Q: The target is the Activator of Hsp90 ATPase homologue 1/2-like C-terminal domain-containing protein from Agrococcus.

Target sequence: MGEQLRIPDDIEHAEVIGFVEMTTDALWPLWTTAEGLERWWWPMFDDTRYEIDGREGGSYRIQTGDGGFGVQGRYLQLDEGERIAQSWIWLSGDDQGAREELVTIDFAEVEGGVRIVVRQTAPIDEVDDFQQGWQDCLTRLEELVDD

Starting minibinder: RRLARRSRYNIFGQLRAFVRFLKRQLRANPSAASRAAFEELLRIIYRRLVEAGMDPEKIDDFFDWVDR

The two are predicted to dock like this:
Amino acid sequence: MGEQLRIPDDIEHAEVIGFVEMTTDALWPLWTTAEGLERWWWPMFDDTRYEIDGREGGSYRIQTGDGGFGVQGRYLQLDEGERIAQSWIWLSGDDQGAREELVTIDFAEVEGGVRIVVRQTAPIDEVDDFQQGWQDCLTRLEELVDD
Amino acid sequence: RRLARRSRYNIFGQLRAFVRFLKRQLRANPSAASRAAFEELLRIIYRRLVEAGMDPEKIDDFFDWVDR
């Protein structure tokens, strides 16, 4: 697979750090399969559809069922248990957004679990909102240990 | 779900990012149809937040923010 995709230091981006008491083997399908994502990604919206082709070059699309909001993109890099790089395009119904962002997620085994670092490119006035949004998602992911 | 009532999960960070995106698209391509679609999405978001049992004061704060 070519060179590792990274967000350059001089590009505005959100960064969120989480921790889960799981192994990377348990975490990987939670990020790369529909069955996994539906457990923690927007769980308050019962009708969300998850169309996930969890391989490098595969597409993903997560969208509320009544044509509400959603996101799609492509898995640009999938280093199992270590790293995901994916594109991020907001959706509103069947309309595609114009701007494509880069998301990277790094997984590192540490004592007691896995440290997760999410980074996402964003305009400066959206950085805080994306940080809150990813923190909210990671909070639900952390809570799955107790399910 | 056993932990749902105690969950710290909320959606408002991602919803704010989404609304900023929608507002940019509306400003770039204004039309009566685009405005109607934007307003309909806001009504759908409101309904979903209520159905999910979110704090009414947080819902009100979010829509006050949208109107700024």
């Amino acid at each position: 697979m070519g060179e590792q995709l990274r967000i350059p230091d001089d590009i505005e981006h959100a960064e969120v750090i989480g921790f889960v008491e799981m192994t990377t083997d348990a975490l990987w399908p939670l990020w790369t399969t529909a069955e996994g994502l539906e457990r923690w990604w927007w769980p308050m919206f019962d009708d969300t559809r998850y169309e996930i082709d969890g391989r490098e070059g595969g597409s993903y699309r997560i969208q509320t069922g009544d044509g509400g909001f959603g996101v799609q993109g492509r898995y640009l890099q999938l280093d199992e248990g270590e790293r995901i790089a994916q594109s991020w395009i907001w959706l509103s119904g069947d309309d595609q957004g114009a701007r494509e962002e880069l998301v990277t997620i790094d997984f590192a085994e540490v004592e007691g679990g896995v440290r997760i670092v999410v980074r996402q490119t964003a305009p400066i006035d959206e950085v805080d909102d994306f940080q809150q949004g990813w923190q909210d998602c990671l909070t639900r992911l952390e809570e799955l240990v107790d399910d | 779900r056993r932990l749902a009532r105690r969950s710290r999960y909320n959606i408002f960070g991602q919803l704010r990012a989404f609304v900023r995106f929608l507002k940019r698209q509306l400003r770039a391509n204004p039309s009566a149809a685009s405005r109607a679609a934007f307003e309909e999405l806001l009504r759908i978001i409101y309904r979903r937040l209520v159905e999910a049992g979110m704090d009414p004061e947080k819902i009100d704060d979010f829509f006050d923010w949208v109107d700024r």

A: All structures and binding outcomes here are computed predictions, with no experiment behind them.

Q: What happens with R1A, at the binder's tip, together with R20K in helix 2?

A: Predicted binding is improved, and this design becomes the incumbent. Position 1 has no lasting target contact either way. Like the arginine, K20 hydrogen-bonds to the backbone of target D125, rests against E126 and forms a salt bridge with D129. Elsewhere, binder I45 and L49 gain packing against target F69 and F45, while binder Y9 and R47 lose target D136 and D66, respectively. The added hydrophobic contact may help, but neither substitution can be credited alone.

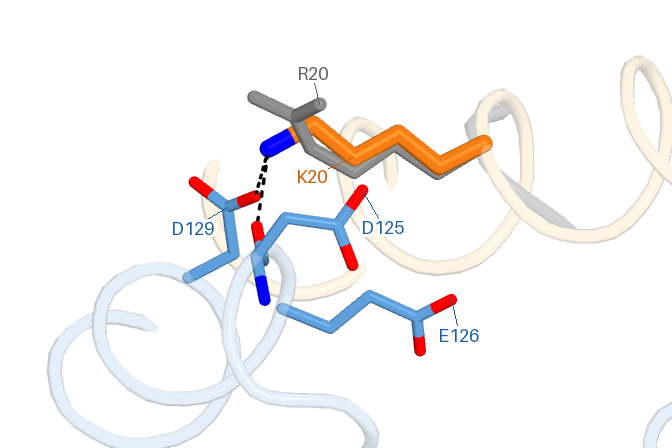
R20K beside target D125, E126 and D129, with the old side chain gray, the new one orange and target residues blue. In every panel, a dashed line is a polar contact in that particular model; the description keeps to bonds found in a majority of the models.

Q: And G13T, in helix 2?

A: The modelled interaction gets much weaker, with no reliable bound arrangement. The glycine just grazes target D129, Q132 and G133, so there is probably no room for a branched side chain.

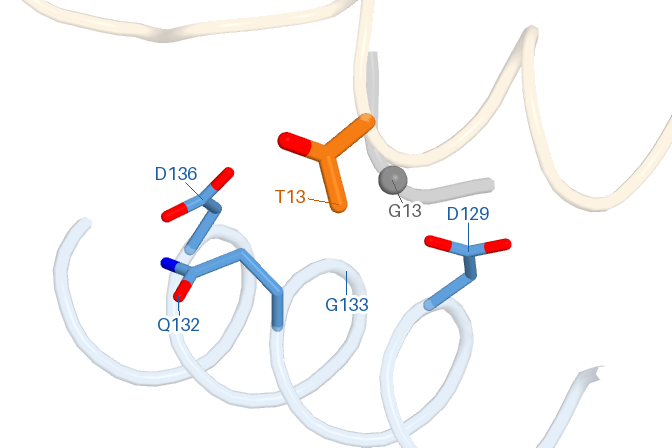
G13T with target D129, Q132, G133 and D136.

Q: What does R48G do in helix 3?

A: Predicted binding is essentially unchanged, so the incumbent stays. Arginine lies against target F45 and pairs with D47, whereas glycine only brushes F45. The contacts don't explain why that loss costs so little.

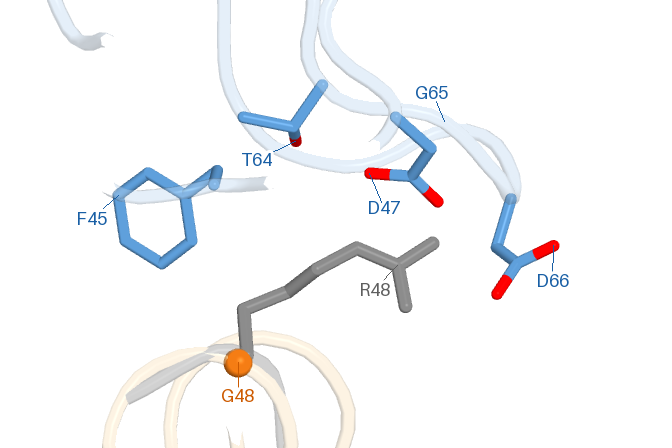
R48G with target F45, D47 and T64 to D66.

Q: How about I44L, a turn earlier?

A: It makes little difference to predicted binding and is not kept. Isoleucine skims the target's D66 to G68 loop and leucine skims only D66, so neither seems to contribute much.

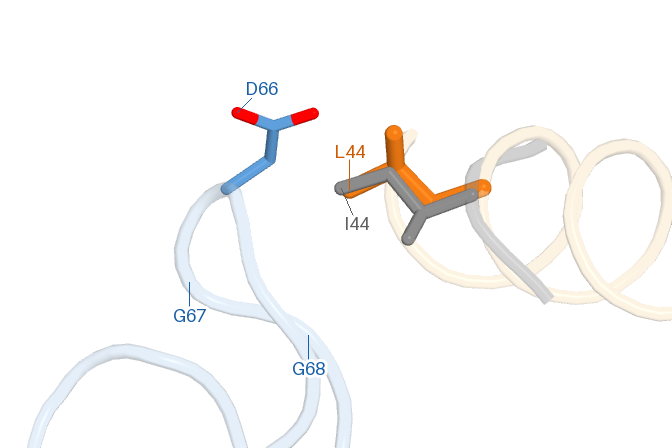
I44L beside target D66, G67 and G68.

Q: What comes of K20N?

A: The modelled interaction holds level, and K20 stays. Asparagine still meets target E126 and replaces the D129 salt bridge with a hydrogen bond, though the bond to D125 goes. A positive charge appears dispensable here.

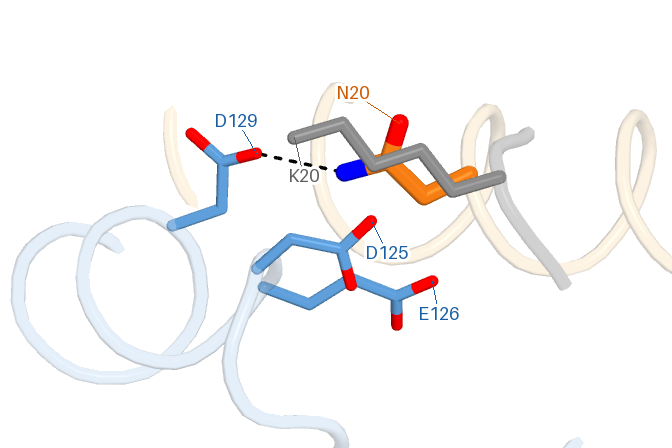
K20N with target D125, E126 and D129.

Q: And I44R?

A: Predicted binding is about the same, leaving the incumbent in place. Arginine turns a glancing contact into packing against target D66 and a hydrogen bond to its backbone. With three side chains faring alike, this position looks tolerant.

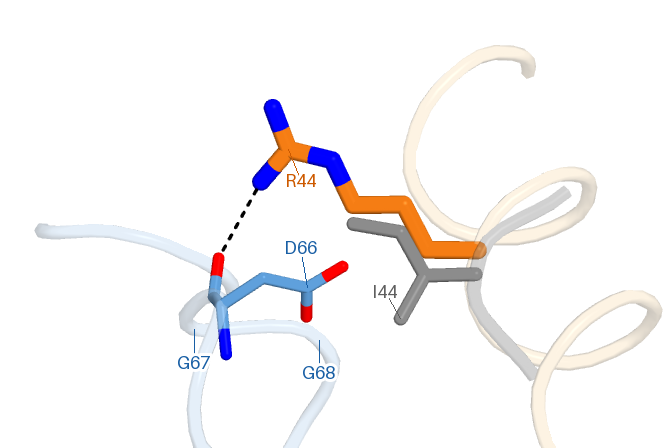
I44R beside target D66, G67 and G68.

Q: How does A17F, in helix 2, fare?

A: Predicted binding is sharply reduced, and no convincing complex emerges. Alanine sits directly against target F130, so a phenyl ring probably keeps the helix from seating.

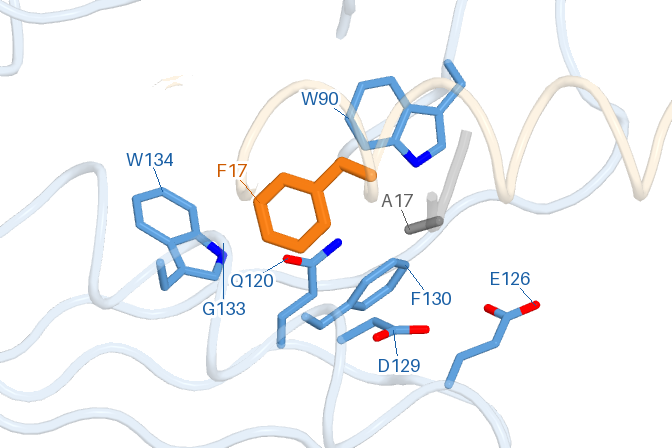
A17F among target residues including W90, F130 and W134.

Q: What about R48K?

A: The modelled interaction gets stronger, making this design the incumbent. Lysine keeps the contact with target F45 and the salt bridge to D47, and adds packing against T64 and a hydrogen bond to the G65 backbone. Binder R47 also regains its salt bridge with target D66. Since glycine matches arginine here, lysine's advantage plausibly comes from how its slimmer tip fits this loop.

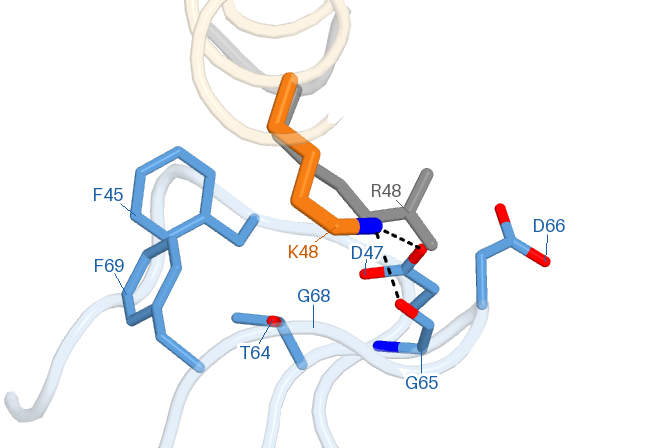
R48K with target residues including F45, D47, T64 and G65.

Q: And R2K, in the binder's opening loop?

A: Predicted binding hardly moves, so R2 stays. Arginine pairs with target E38, bonds to the F45 backbone and leans on Y50, while lysine merely grazes D147. That loop may be too mobile for its contacts to count for much.

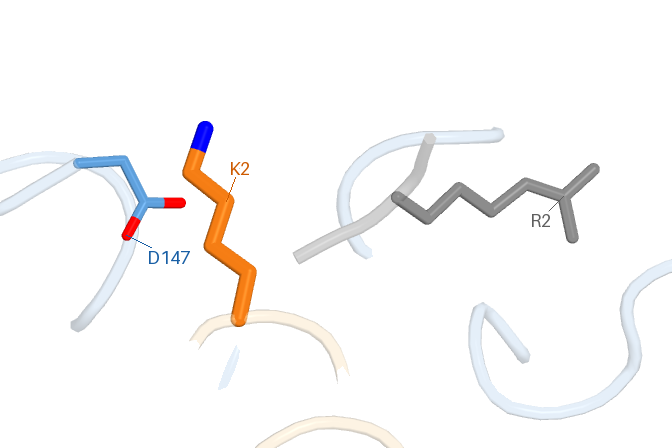
R2K near target D147, with the old binder laid onto the new pose.

Q: What does F18Y do in helix 2?

A: It improves predicted binding and joins the incumbent. The ring still lies against target F69 and W90, and tyrosine adds a hydrogen bond to the L91 backbone. Nearby, binder F21 and Q25 both pick up target S92. The hydroxyl likely supplies a polar anchor without sacrificing aromatic packing.

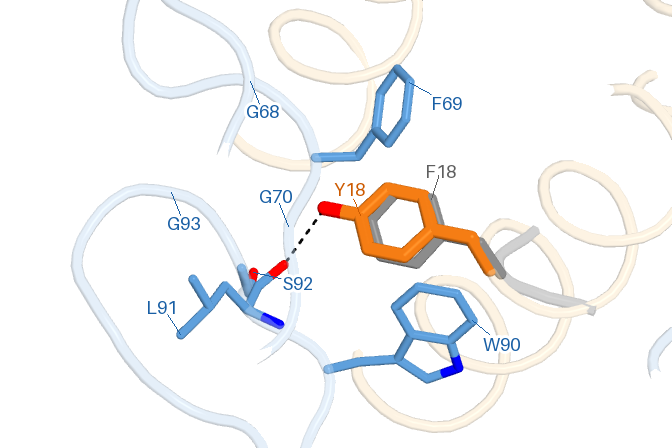
F18Y with target residues including F69, W90, L91 and S92.

Q: What about I11K with R16K, both in helix 2?

A: Together they weaken the modelled interaction. Binder I11 nestles against target M44 and F45, whereas K11 contacts Q132 and, through its backbone, D136. Binder K16 still touches target D129 but lacks arginine's salt bridge, and binder R47 loses its bridge to target D66. Leaving the hydrophobic patch and losing charge pairs could both hurt, and this design cannot separate them.

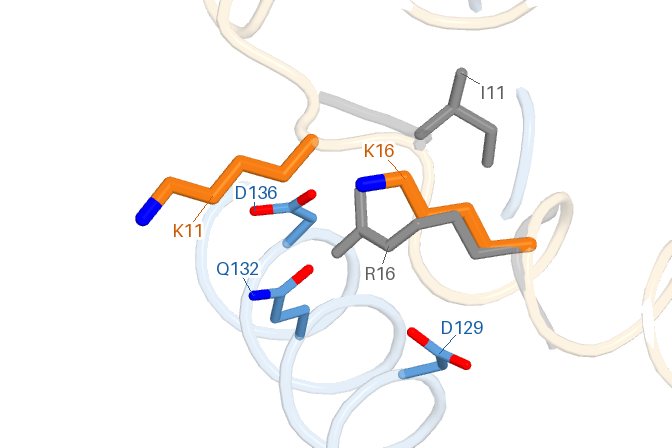
I11K and R16K with target D129, Q132 and D136, the old binder laid onto the new pose.

Q: And L22S, further along that helix?

A: Predicted binding is reduced. Leucine only just reaches target S92, and serine makes no lasting contact. Binder F21, Q25 and L41 all lose S92, although Y18 gains hydrogen bonds to it. Leucine may work indirectly, supporting the helix and positioning its neighbours.

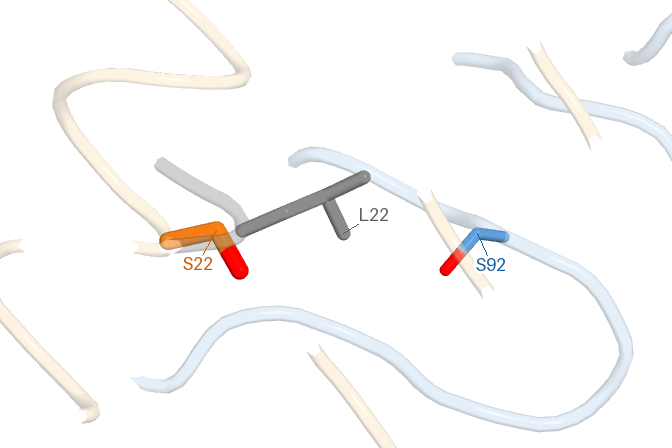
L22S beside target S92.

Q: How does neighbouring F21Y compare?

A: The modelled interaction is about as strong as before, and F21 stays. Tyrosine keeps target W90 but trades S92 and G97 for R99 and a hydrogen bond to the A98 backbone. Binder Q25 also loses its bond to S92, so gains and losses may cancel.

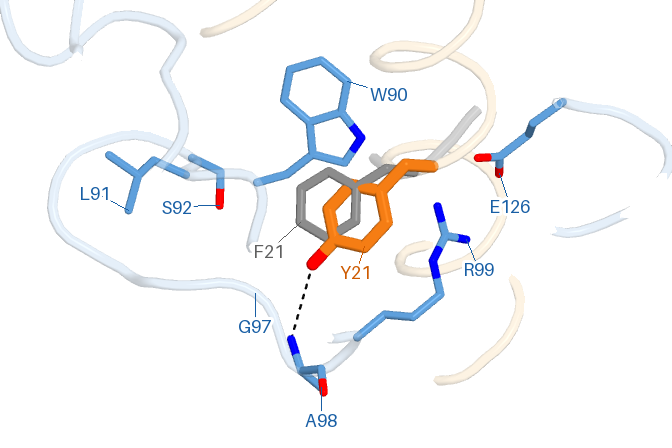
F21Y with target residues including W90, S92, A98 and R99.

Q: What happens when A17G is combined with L49R in helix 3?

A: Predicted binding falls steeply, and the binder has no dependable placement. In the incumbent, A17 meets target F130 and L49 meets target F45. Glycine removes a methyl group and can loosen a helix, while arginine brings charge to a hydrophobic contact. Either or both could be responsible.

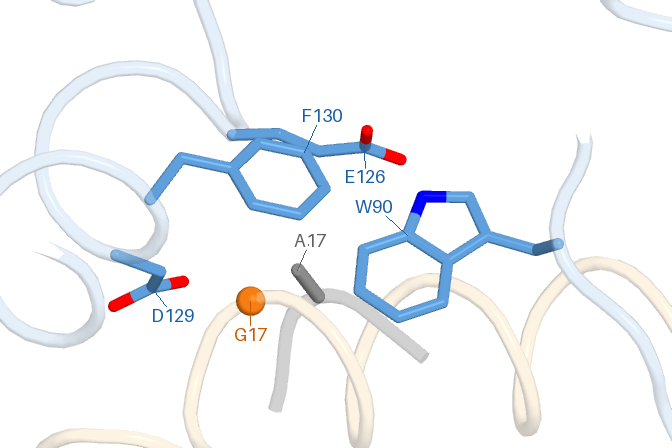
A17G with target W90, E126, D129 and F130.

Q: And R47V, in helix 3?

A: The modelled interaction gets weaker. Arginine's salt bridge to target D66 disappears with nothing in its place, and binder N10 loses target D136. The missing charge pair is a likely cause, perhaps along with valine's poorer fit to a helix.

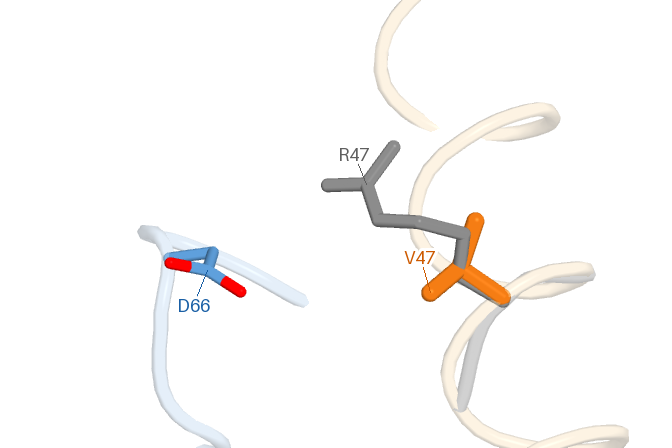
R47V beside target D66.

Q: What about A4Y, in the opening loop, with L49P?

A: Predicted binding is greatly reduced, with no credible bound structure. Binder A4 only brushes target E143, while L49 rests against target F45. Proline could disrupt both helix 3 and that packing, but the bulky tyrosine may share the blame.

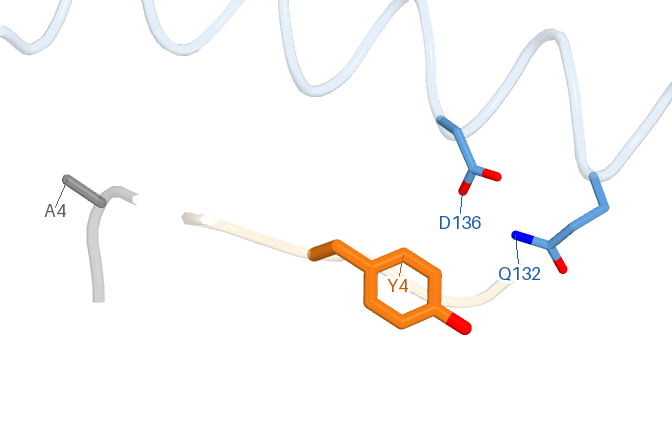
A4Y near target Q132 and D136, with the variant laid onto the earlier design's pose.

Q: Which design comes out best overall?

A: The incumbent carrying R1A, F18Y, R20K and R48K. Its interface is confidently modelled, and its predicted binding is greatly improved over the start.

Final sequence: ARLARRSRYNIFGQLRAYVKFLKRQLRANPSAASRAAFEELLRIIYRKLVEAGMDPEKIDDFFDWVDR

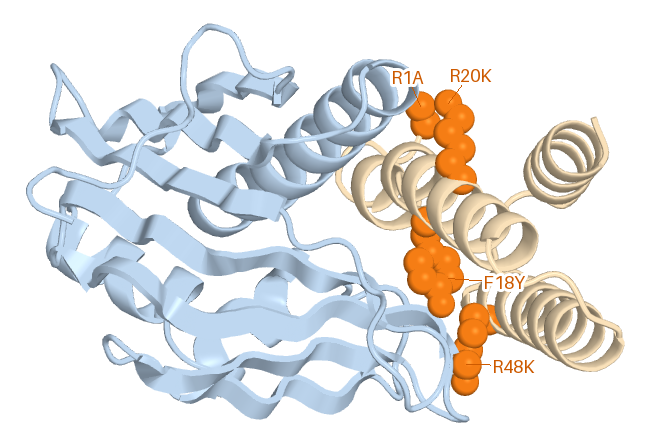
The final complex, with the target pale blue, the binder pale orange and side chains that differ from the start as orange spheres.

Q: What does this target want from a binder?

A: The predictions favor a closely seated helix 2, with small residues at binder positions 13 and 17 and aromatic rings at 18 and 21 against target W90. Tyrosine is preferred at 18, while either ring serves at 21. Hydrophobic binder residues cover the target's nonpolar patches: I11, A52 and M54 meet M44 and F45, L49 meets F45, and L15 and I45 meet F69.

Around these, binder R16, K20 and R24 face the acidic target residues D125, E126 and D129, though asparagine also serves at 20. In helix 3, the predictions favor R47 and K48 opposite target D66 and D47. Binder positions 2 and 44 tolerate the substitutions tried, whereas L22 is worth keeping despite its scant contact. The predictions argue against bulk at 13 or 17 and against valine at 47. Less certainly, because those substitutions come in pairs, they also disfavor charge at 11 or 49 and proline in helix 3.